Designing a nanobody against a Leptotrichia C40 family peptidase

The surface this nanobody covers on its target, a C40 family peptidase from Leptotrichia, is made of loops and helical turns. It offers an exposed tryptophan, a few aliphatic side chains, serine hydroxyls and several positive charges. Every structure and binding outcome here is a computed prediction, and none comes from an assay.

Target sequence: MTSSGAASTAVRDQIISFAQTKLGSPYVWGATGPNTFDCSGFVGYVFKKAANVSLPRVSSSQATFKPRISSMNMTKGDLVFFETTGKGRISHVGIYMGNRQFIHASSGSRRVTVSSLDSNFYNKTFRWAINPFSS

Starting nanobody: DVQLVESGGGLVQAGGSLGLSCAASGTISRILQMGWYRQAPGKQREMVATSASDGTIAYADSAKGRFTISRDNAKNTVYLQMNSLKPEDTAVYYCNYVLRIAPEEYREYWGQGTQVTVSS

In silico complex, binder last:
């Protein structure tokens, strides 16, 4: 297991590849897979199945699973976190794919989809990222 | 309304063990997750362990292999057994419950914290 945030490119590619097999899966609040997901359930399922990593169930806990990193230091397979409710706490999570894109189960789109960190909504609601493989 | 009370903190020598508990009282709706966090002076509060109602358990790297989270649903109580304690485990430990309060809404509750001090 890497301790520096340089988990092998293969593991990170595996996470992204597996996540992409779930594109279009319906968003269902409280769902954790294999066929329907909420935002944190999707991330938890992908990391458990593709990397045997057990993440906390809720996005606010996932966001504190590892130390925060700056958006300037993200690599694919990192987790990106958003505050989307206006209540001052993390409420949404996705998996960074590189090129300012992330894959997530979106309640707004009602499915697993890819979105841009540069969109107006996600740019304004982004809060921080974590490297889920750091030590 | 829900209130959480931690207990079991104290002073322990390095290498020793300590058990924490956190009991919830009041009107307890569906619990989605129970957990333990800690905060050392000058540091951010960090996750230690979580136990979700779907059976998912997660540990921070610092806790893996040394700490065990468990729960007694009949008593609405979560436990943290801490073994092989190190001075860097010194912190205030907080329990956290996440409850479903509406079909698409949950709320987090926090305890007051209990001090754990590990001497070398």
């Amino acid at each position: 297991m890497t301790s520096s945030g340089a988990a092998s490119t293969a593991v990170r590619d595996q996470i992204i590849s597996f996540a992409q097999t779930k594109l279009g899966s319906p968003y269902v609040w409280g769902a954790t897979g294999p066929n329907t997901f909420d935002c944190s359930g999707f991330v938890g399922y992908v990391f458990k199945k593709a990397a045997n990593v057990s993440l906390p169930r809720v996005s606010s806990s996932q966001a504190t699973f590892k130390p925060r990193i700056s958006s300037m230091n993200m690599t694919k397979g990192d987790l990106v976190f958003f505050e989307t409710t206006g209540k001052g706490r993390i409420s949404h999570v996705g998996i960074y794919m590189g090129n300012r894109q992330f894959i997530h189960a979106s309640s707004g789109s009602r499915r697993v989809t890819v979105s841009s960190l540069d969109s107006n909504f996600y740019n304004k609601t982004f809060r921080w990222a974590i490297n889920p493989f750091s030590s | 309304d829900v209130q959480l009370v931690e207990s079991g903190g104290g002073l322990v020598q390095a290498g020793g063990s300590l058990g924490l508990s956190c009991a919830a009282s009041g009107t307890i709706s569906r619990i989605l997750q129970m957990g333990w966090y800690r905060q050392a002076p000058g540091k951010q509060r960090e996750m230690v362990a979580t136990s979700a109602s779907d059976g998912t358990i997660a540990y921070a790297d610092s806790a893996k292999g040394r700490f065990t989270i468990s729960r007694d649903n009949a008593k609405n109580t979560v436990y943290l057994q801490m073994n092989s304690l190190k001075p860097e485990d010194t912190a205030v430990y907080y329990c956290n419950y996440v409850l479903r309060i509406a079909p698409e809404e949950y709320r987090e509750y926090w305890g007051q914290g209990t001090q754990v001090t590990v001497s070398s």

Residues are numbered sequentially along each chain, without an antibody numbering scheme. Each mutant is made from and compared with the template, meaning the best design so far. Its replacements are kept only if it becomes the new template.

1. Q: How would A52Q with T56I change the binder's engagement with the target? A: It greatly weakens predicted engagement. In the template's CDR2, A52 rests against target R57 and T56 grazes target L55. The mutant cannot be placed reliably. Glutamine may crowd R57, but either replacement could be responsible.

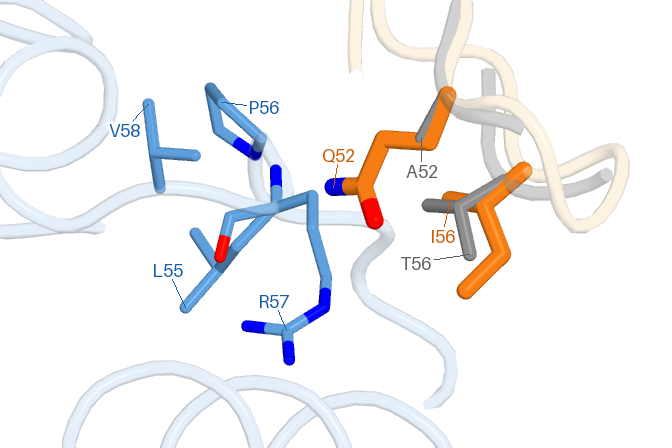
A52Q and T56I are overlaid on the template's pose near target L55, P56, R57 and V58, with old side chains gray, new ones orange and target residues blue. Dashes in these pictures mark polar contacts in a single prediction; the text counts only contacts that most of the models share.

2. Q: Estimate whether E104L with E108D improves, impairs or maintains binding. A: It likely impairs binding severely. In CDR3, E104 lies against target W29, while E108 hydrogen-bonds to target S60 and leans on R89. One replacement removes a charge and the other shortens an acid. With no trustworthy pose, their effects cannot be separated.

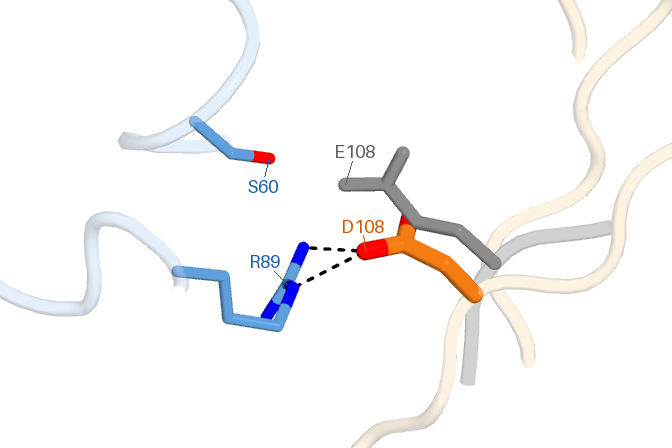
E108D is shown beside target S60 and R89.

3. Q: Could A52V give the binder a tighter hold on the target? A: No, a much looser hold is predicted. This lone replacement for the alanine against target R57 leaves no dependable binding arrangement. Together with mutant 1, it suggests there is little room here for anything larger.

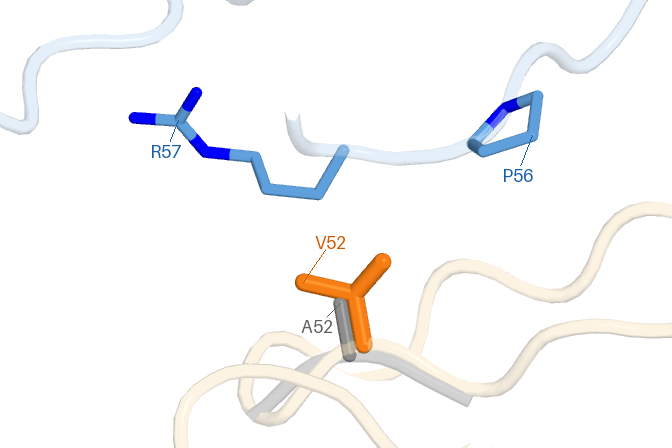
A52V is shown near target P56 and R57.

4. Q: Does E105W leave the target bound more firmly than the template does? A: No, far less firmly in the model. E105 in CDR3 forms a salt bridge with target K87. Tryptophan cannot supply that charge and adds bulk, and either effect might explain why the mutant's placement becomes uncertain.

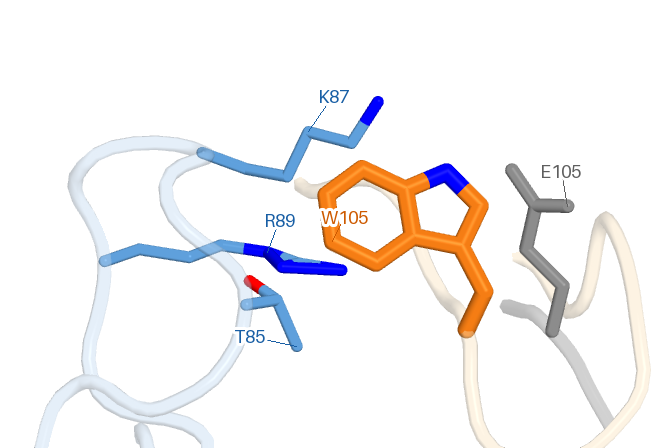
E105W is shown with target T85, K87 and R89.

5. Q: How does the mutant with R100E and Y106K bind compared with the template? A: It is predicted to bind much more weakly. In CDR3, R100 lies against target W29, and Y106 skims a patch that includes target W29, V58 and R89. No credible pose emerges. Losing arginine's contact with the ring could hurt, as could placing lysine near R89.

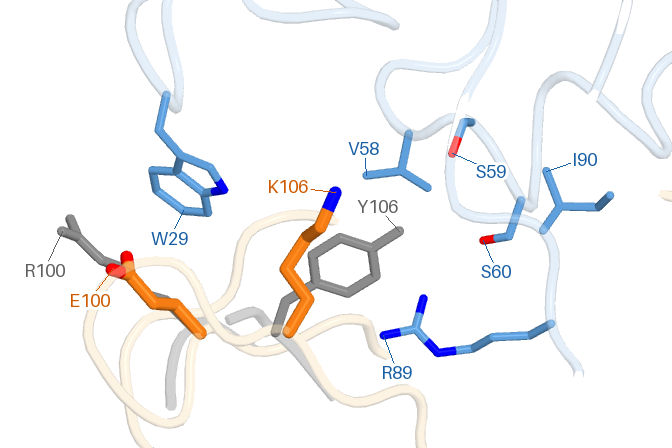
Y106K and R100E are shown with target W29, V58, S60 and R89.

6. Q: Is Q33L with V98L expected to increase affinity? A: No, a large decrease is expected. Q33 in CDR1 hydrogen-bonds to target S61 and the backbone of R57 and V58, while V98 in CDR3 touches target V58. The mutant finds no clear position. Leucine cannot make Q33's hydrogen bonds, a plausible cause, though V98L may contribute.

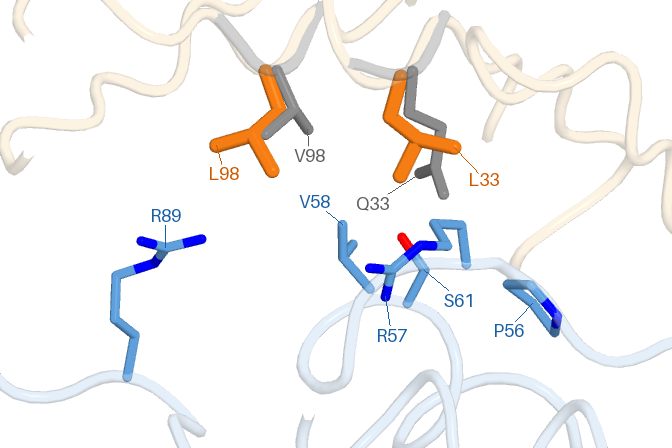
Q33L and V98L are overlaid on the template's pose near target R57, V58 and S61.

7. Q: How would E108L change engagement? A: Predicted engagement falls sharply. Leucine can neither hydrogen-bond to target S60 nor complement the charge of R89, and the complex is no longer modelled with confidence. This position seems to favor an acid.

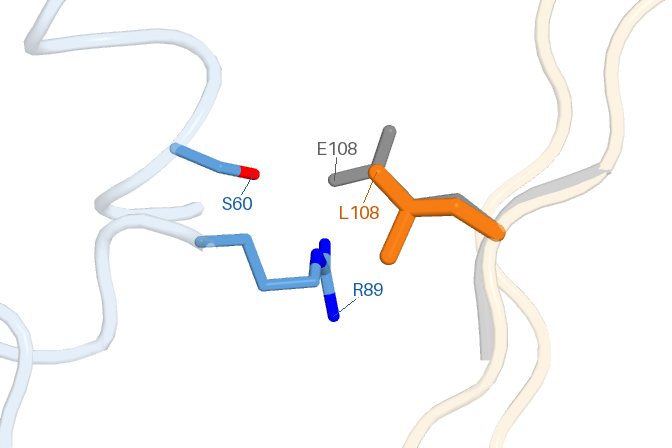
E108L is overlaid on the template's pose beside target S60 and R89.

8. Q: Would D54T with P103V improve, impair or maintain binding? A: It likely impairs binding badly. D54 in CDR2 only brushes target T32 and R57, and P103 in CDR3 only brushes W29, yet the mutant has no reliable pose. Such faint contacts do not explain the loss, so charge or loop shape may be involved.

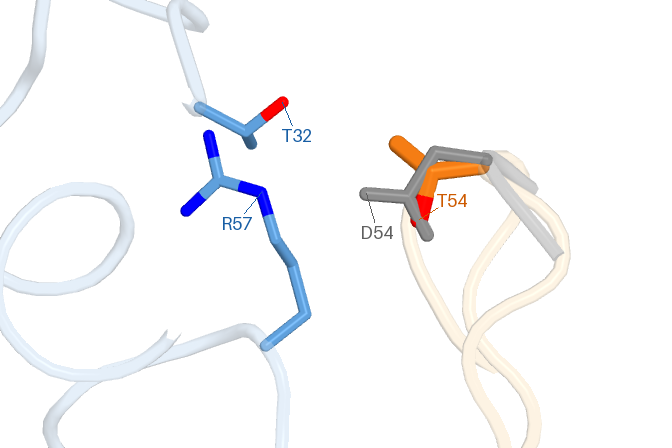
D54T is overlaid on the template's pose near target T32 and R57.

9. Q: Could Y59L with Y106F tighten the hold? A: No, the modelled hold is looser. At CDR2 position 59, leucine grazes target F65 just as tyrosine does. F106 trades tyrosine's scattered light contacts for firmer packing against target W29. These contacts do not account for the decline.

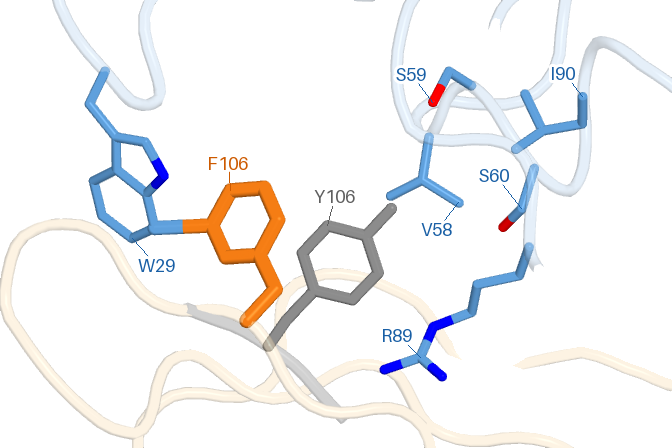
Y106F is shown with target W29, V58, S60 and R89.

10. Q: Does Y106G leave the target bound more firmly? A: No, much less firmly, by prediction. Y106 touches the target only lightly, but without its side chain no convincing pose remains. Glycine may leave a gap or make CDR3 too flexible.

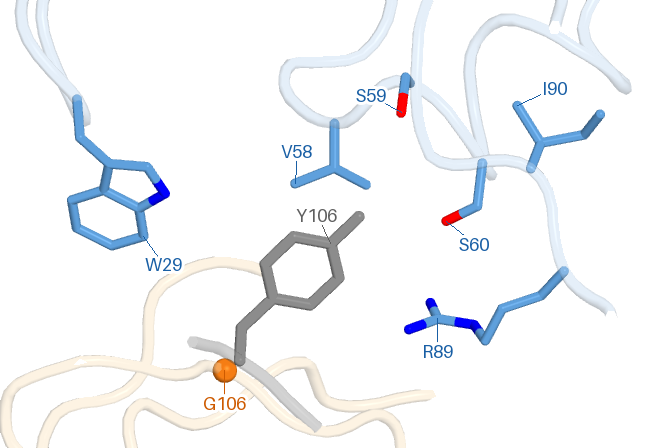
Y106G is overlaid on the template's pose near target W29, V58, S60 and R89.

11. Q: How does the mutant with D54W and Y106D bind relative to the template? A: Its computed binding is far weaker. A bulky ring replaces the acid near target R57, and a short acid replaces the ring near target W29 and R89. The resulting placement is too uncertain to show which is at fault.

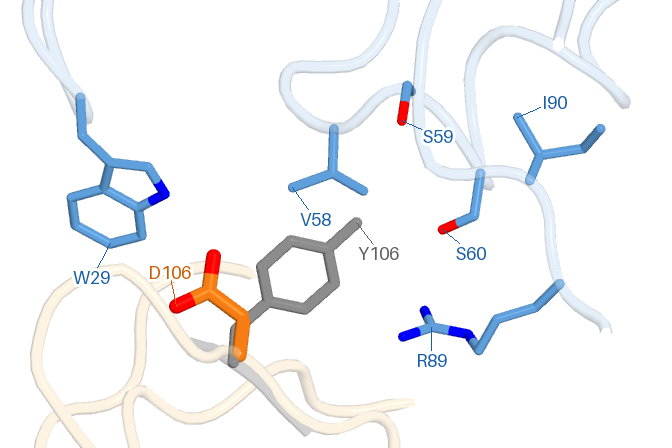
Y106D is overlaid on the template's pose near target W29, V58, S60 and R89.

12. Q: Is D54P with E104G expected to raise affinity? A: No, a steep drop is expected. Proline removes the charge near target R57, and glycine removes the side chain against target W29. Both also alter backbone flexibility, which might be why the mutant lacks a well-defined pose.

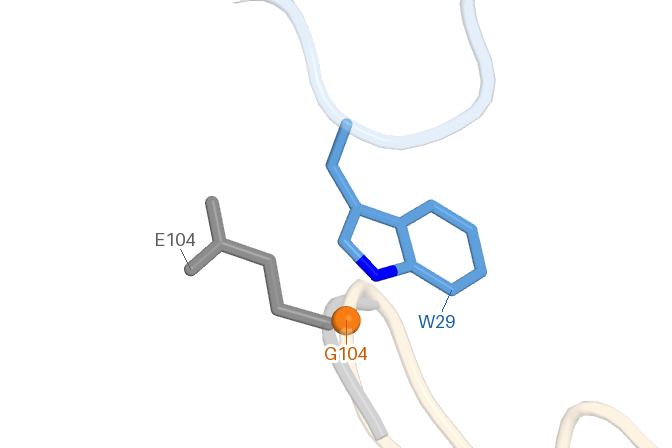
E104G is overlaid on the template's pose beside target W29.

13. Q: How would E108W change engagement? A: It weakens predicted engagement. The binder adopts a different pose. Instead of meeting target S60 and R89, W108 hydrogen-bonds to the backbone of target Q14 and nestles against Q14, F18 and A50. These new contacts apparently fail to make up for the original arrangement.

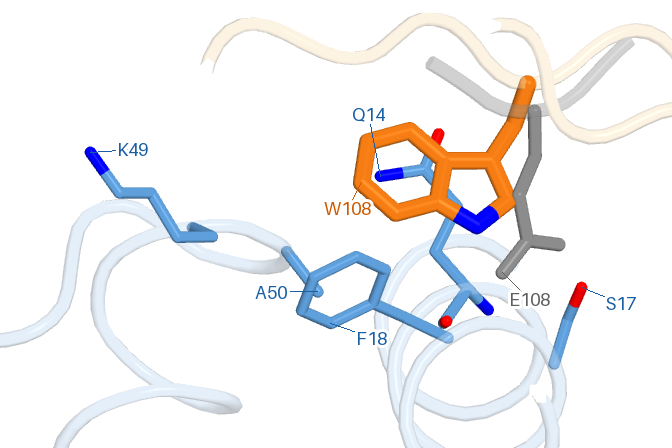
E108W is shown with target Q14, F18 and A50, with the old binder overlaid on the new pose.

14. Q: Estimate whether Q33E with E108D improves, impairs or maintains binding. A: It likely improves binding, and this mutant becomes the template. E33 keeps the hydrogen bonds to target S61 and the R57 and V58 backbone, and adds packing against V58. D108 gives up the bond to target S60 but forms a salt bridge with R89.

Elsewhere, binder D54 gains a salt bridge with target R57, and framework Y37 shifts its hydrogen bond from target S61 to T64, which it also presses against. Acids plausibly suit this arginine-bearing surface, but neither replacement earns the credit alone. E108D also appears in mutant 2, so its companion seems to matter.

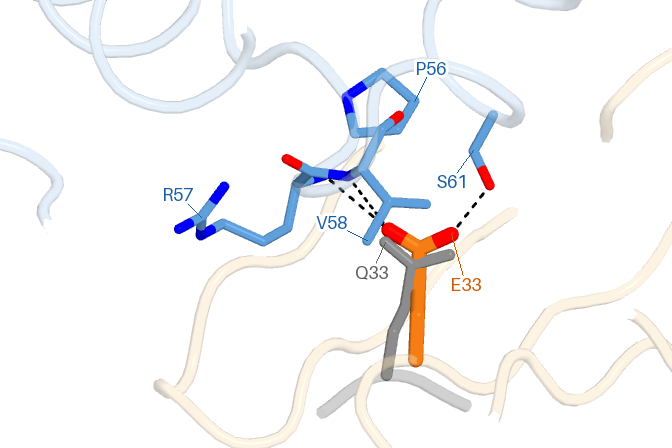
Q33E is shown with target P56, R57, V58 and S61.

15. Q: Could E104Q give a tighter hold? A: Yes, a tighter hold is predicted, making this the new template. E104 by now only grazes target W29, and Q104 has no lasting target contact, while binder D54 settles against target R57. The benefit seems indirect. Glutamine drops the charge but keeps a long polar side chain, unlike the leucine and glycine in mutants 2 and 12.

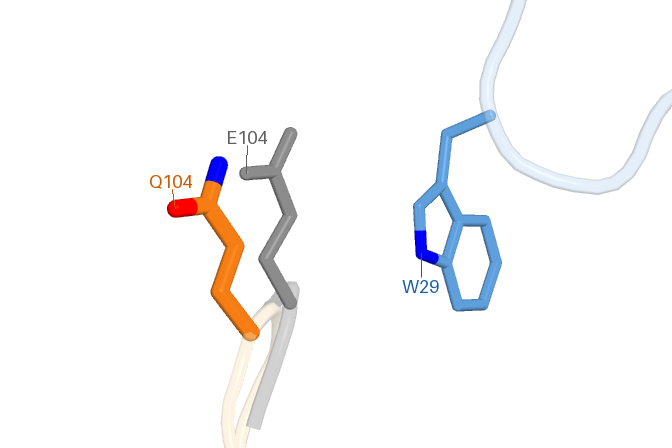
E104Q is shown near target W29.

16. Q: Does V98I with Y106E leave the target bound more firmly? A: Yes, more firmly in the model, and both replacements enter the template. V98 has only faint contact with target V58 and R89 at this stage, whereas the larger I98 fits against V58. Y106, which now hydrogen-bonds to and lies against target W29, gives way to a glutamate that forms a salt bridge with R89.

Either replacement could drive the gain. Glutamate may reach R89 better than the aspartate in mutant 11, although that mutant has a different template and companion replacement.

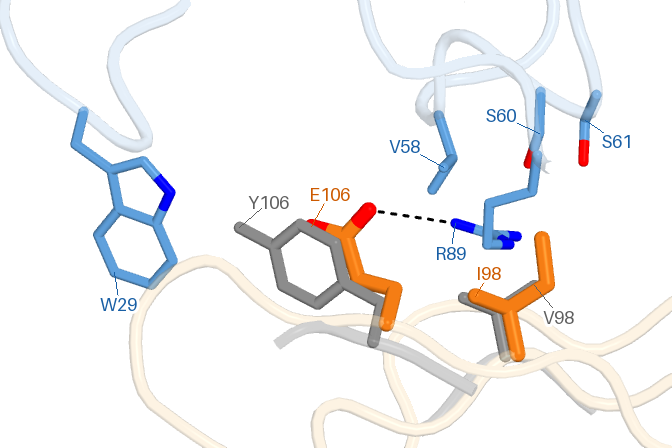
Y106E and V98I are shown with target W29, V58 and R89.

17. Q: How does the L32Q mutant bind compared with the template? A: It is predicted to bind about as well, and the template stays. In CDR1, L32 now merely skims target V58, and glutamine does the same, suggesting a peripheral position.

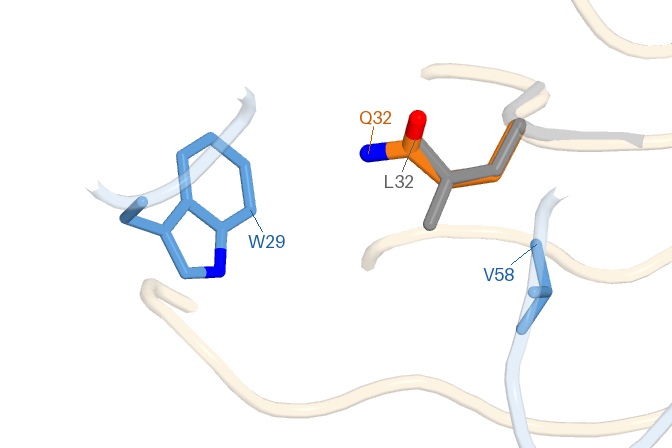
L32Q is shown near target W29 and V58.

The best design is mutant 16, which carries Q33E, V98I, E104Q, Y106E and E108D. Its interface is modelled confidently, and its predicted binding is far better than the starting nanobody's.

Final sequence: DVQLVESGGGLVQAGGSLGLSCAASGTISRILEMGWYRQAPGKQREMVATSASDGTIAYADSAKGRFTISRDNAKNTVYLQMNSLKPEDTAVYYCNYILRIAPQEERDYWGQGTQVTVSS

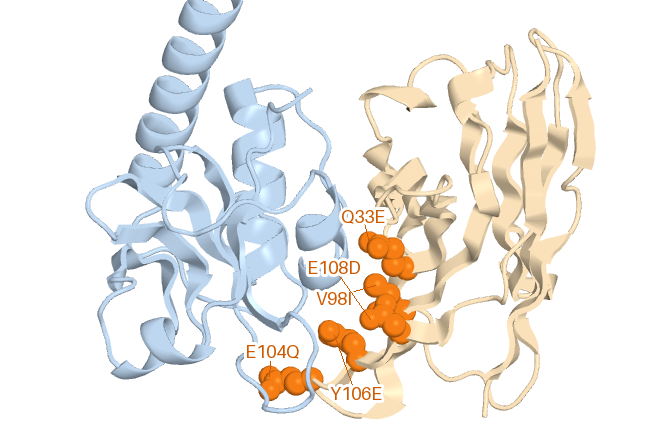
The final complex shows the target in pale blue, the binder in pale orange and the side chains that differ from the start as orange spheres.

The predictions favor acids facing this target's positive charges: binder E106 and D108 at target R89, D54 at R57, and framework D61 at K66. They also favor hydrogen-bonding side chains, with binder E33 meeting target S61 and the R57 and V58 backbone, and Y37 meeting T64.

Close packing completes the modelled interface. Binder I98 meets target V58, R100 meets W29, and M47 meets F65, while the small CDR2 residues T50, A52, T56 and A58 cover target L55 to R57. At binder position 104, neutral glutamine is preferred to glutamate.

The predictions argue against enlarging binder A52, putting leucine or tryptophan at 108, reducing 106 to glycine, or placing tryptophan at 105. Removing the acid at 54 or the hydrogen bonding at 33 also looks risky, though that evidence comes only from paired replacements.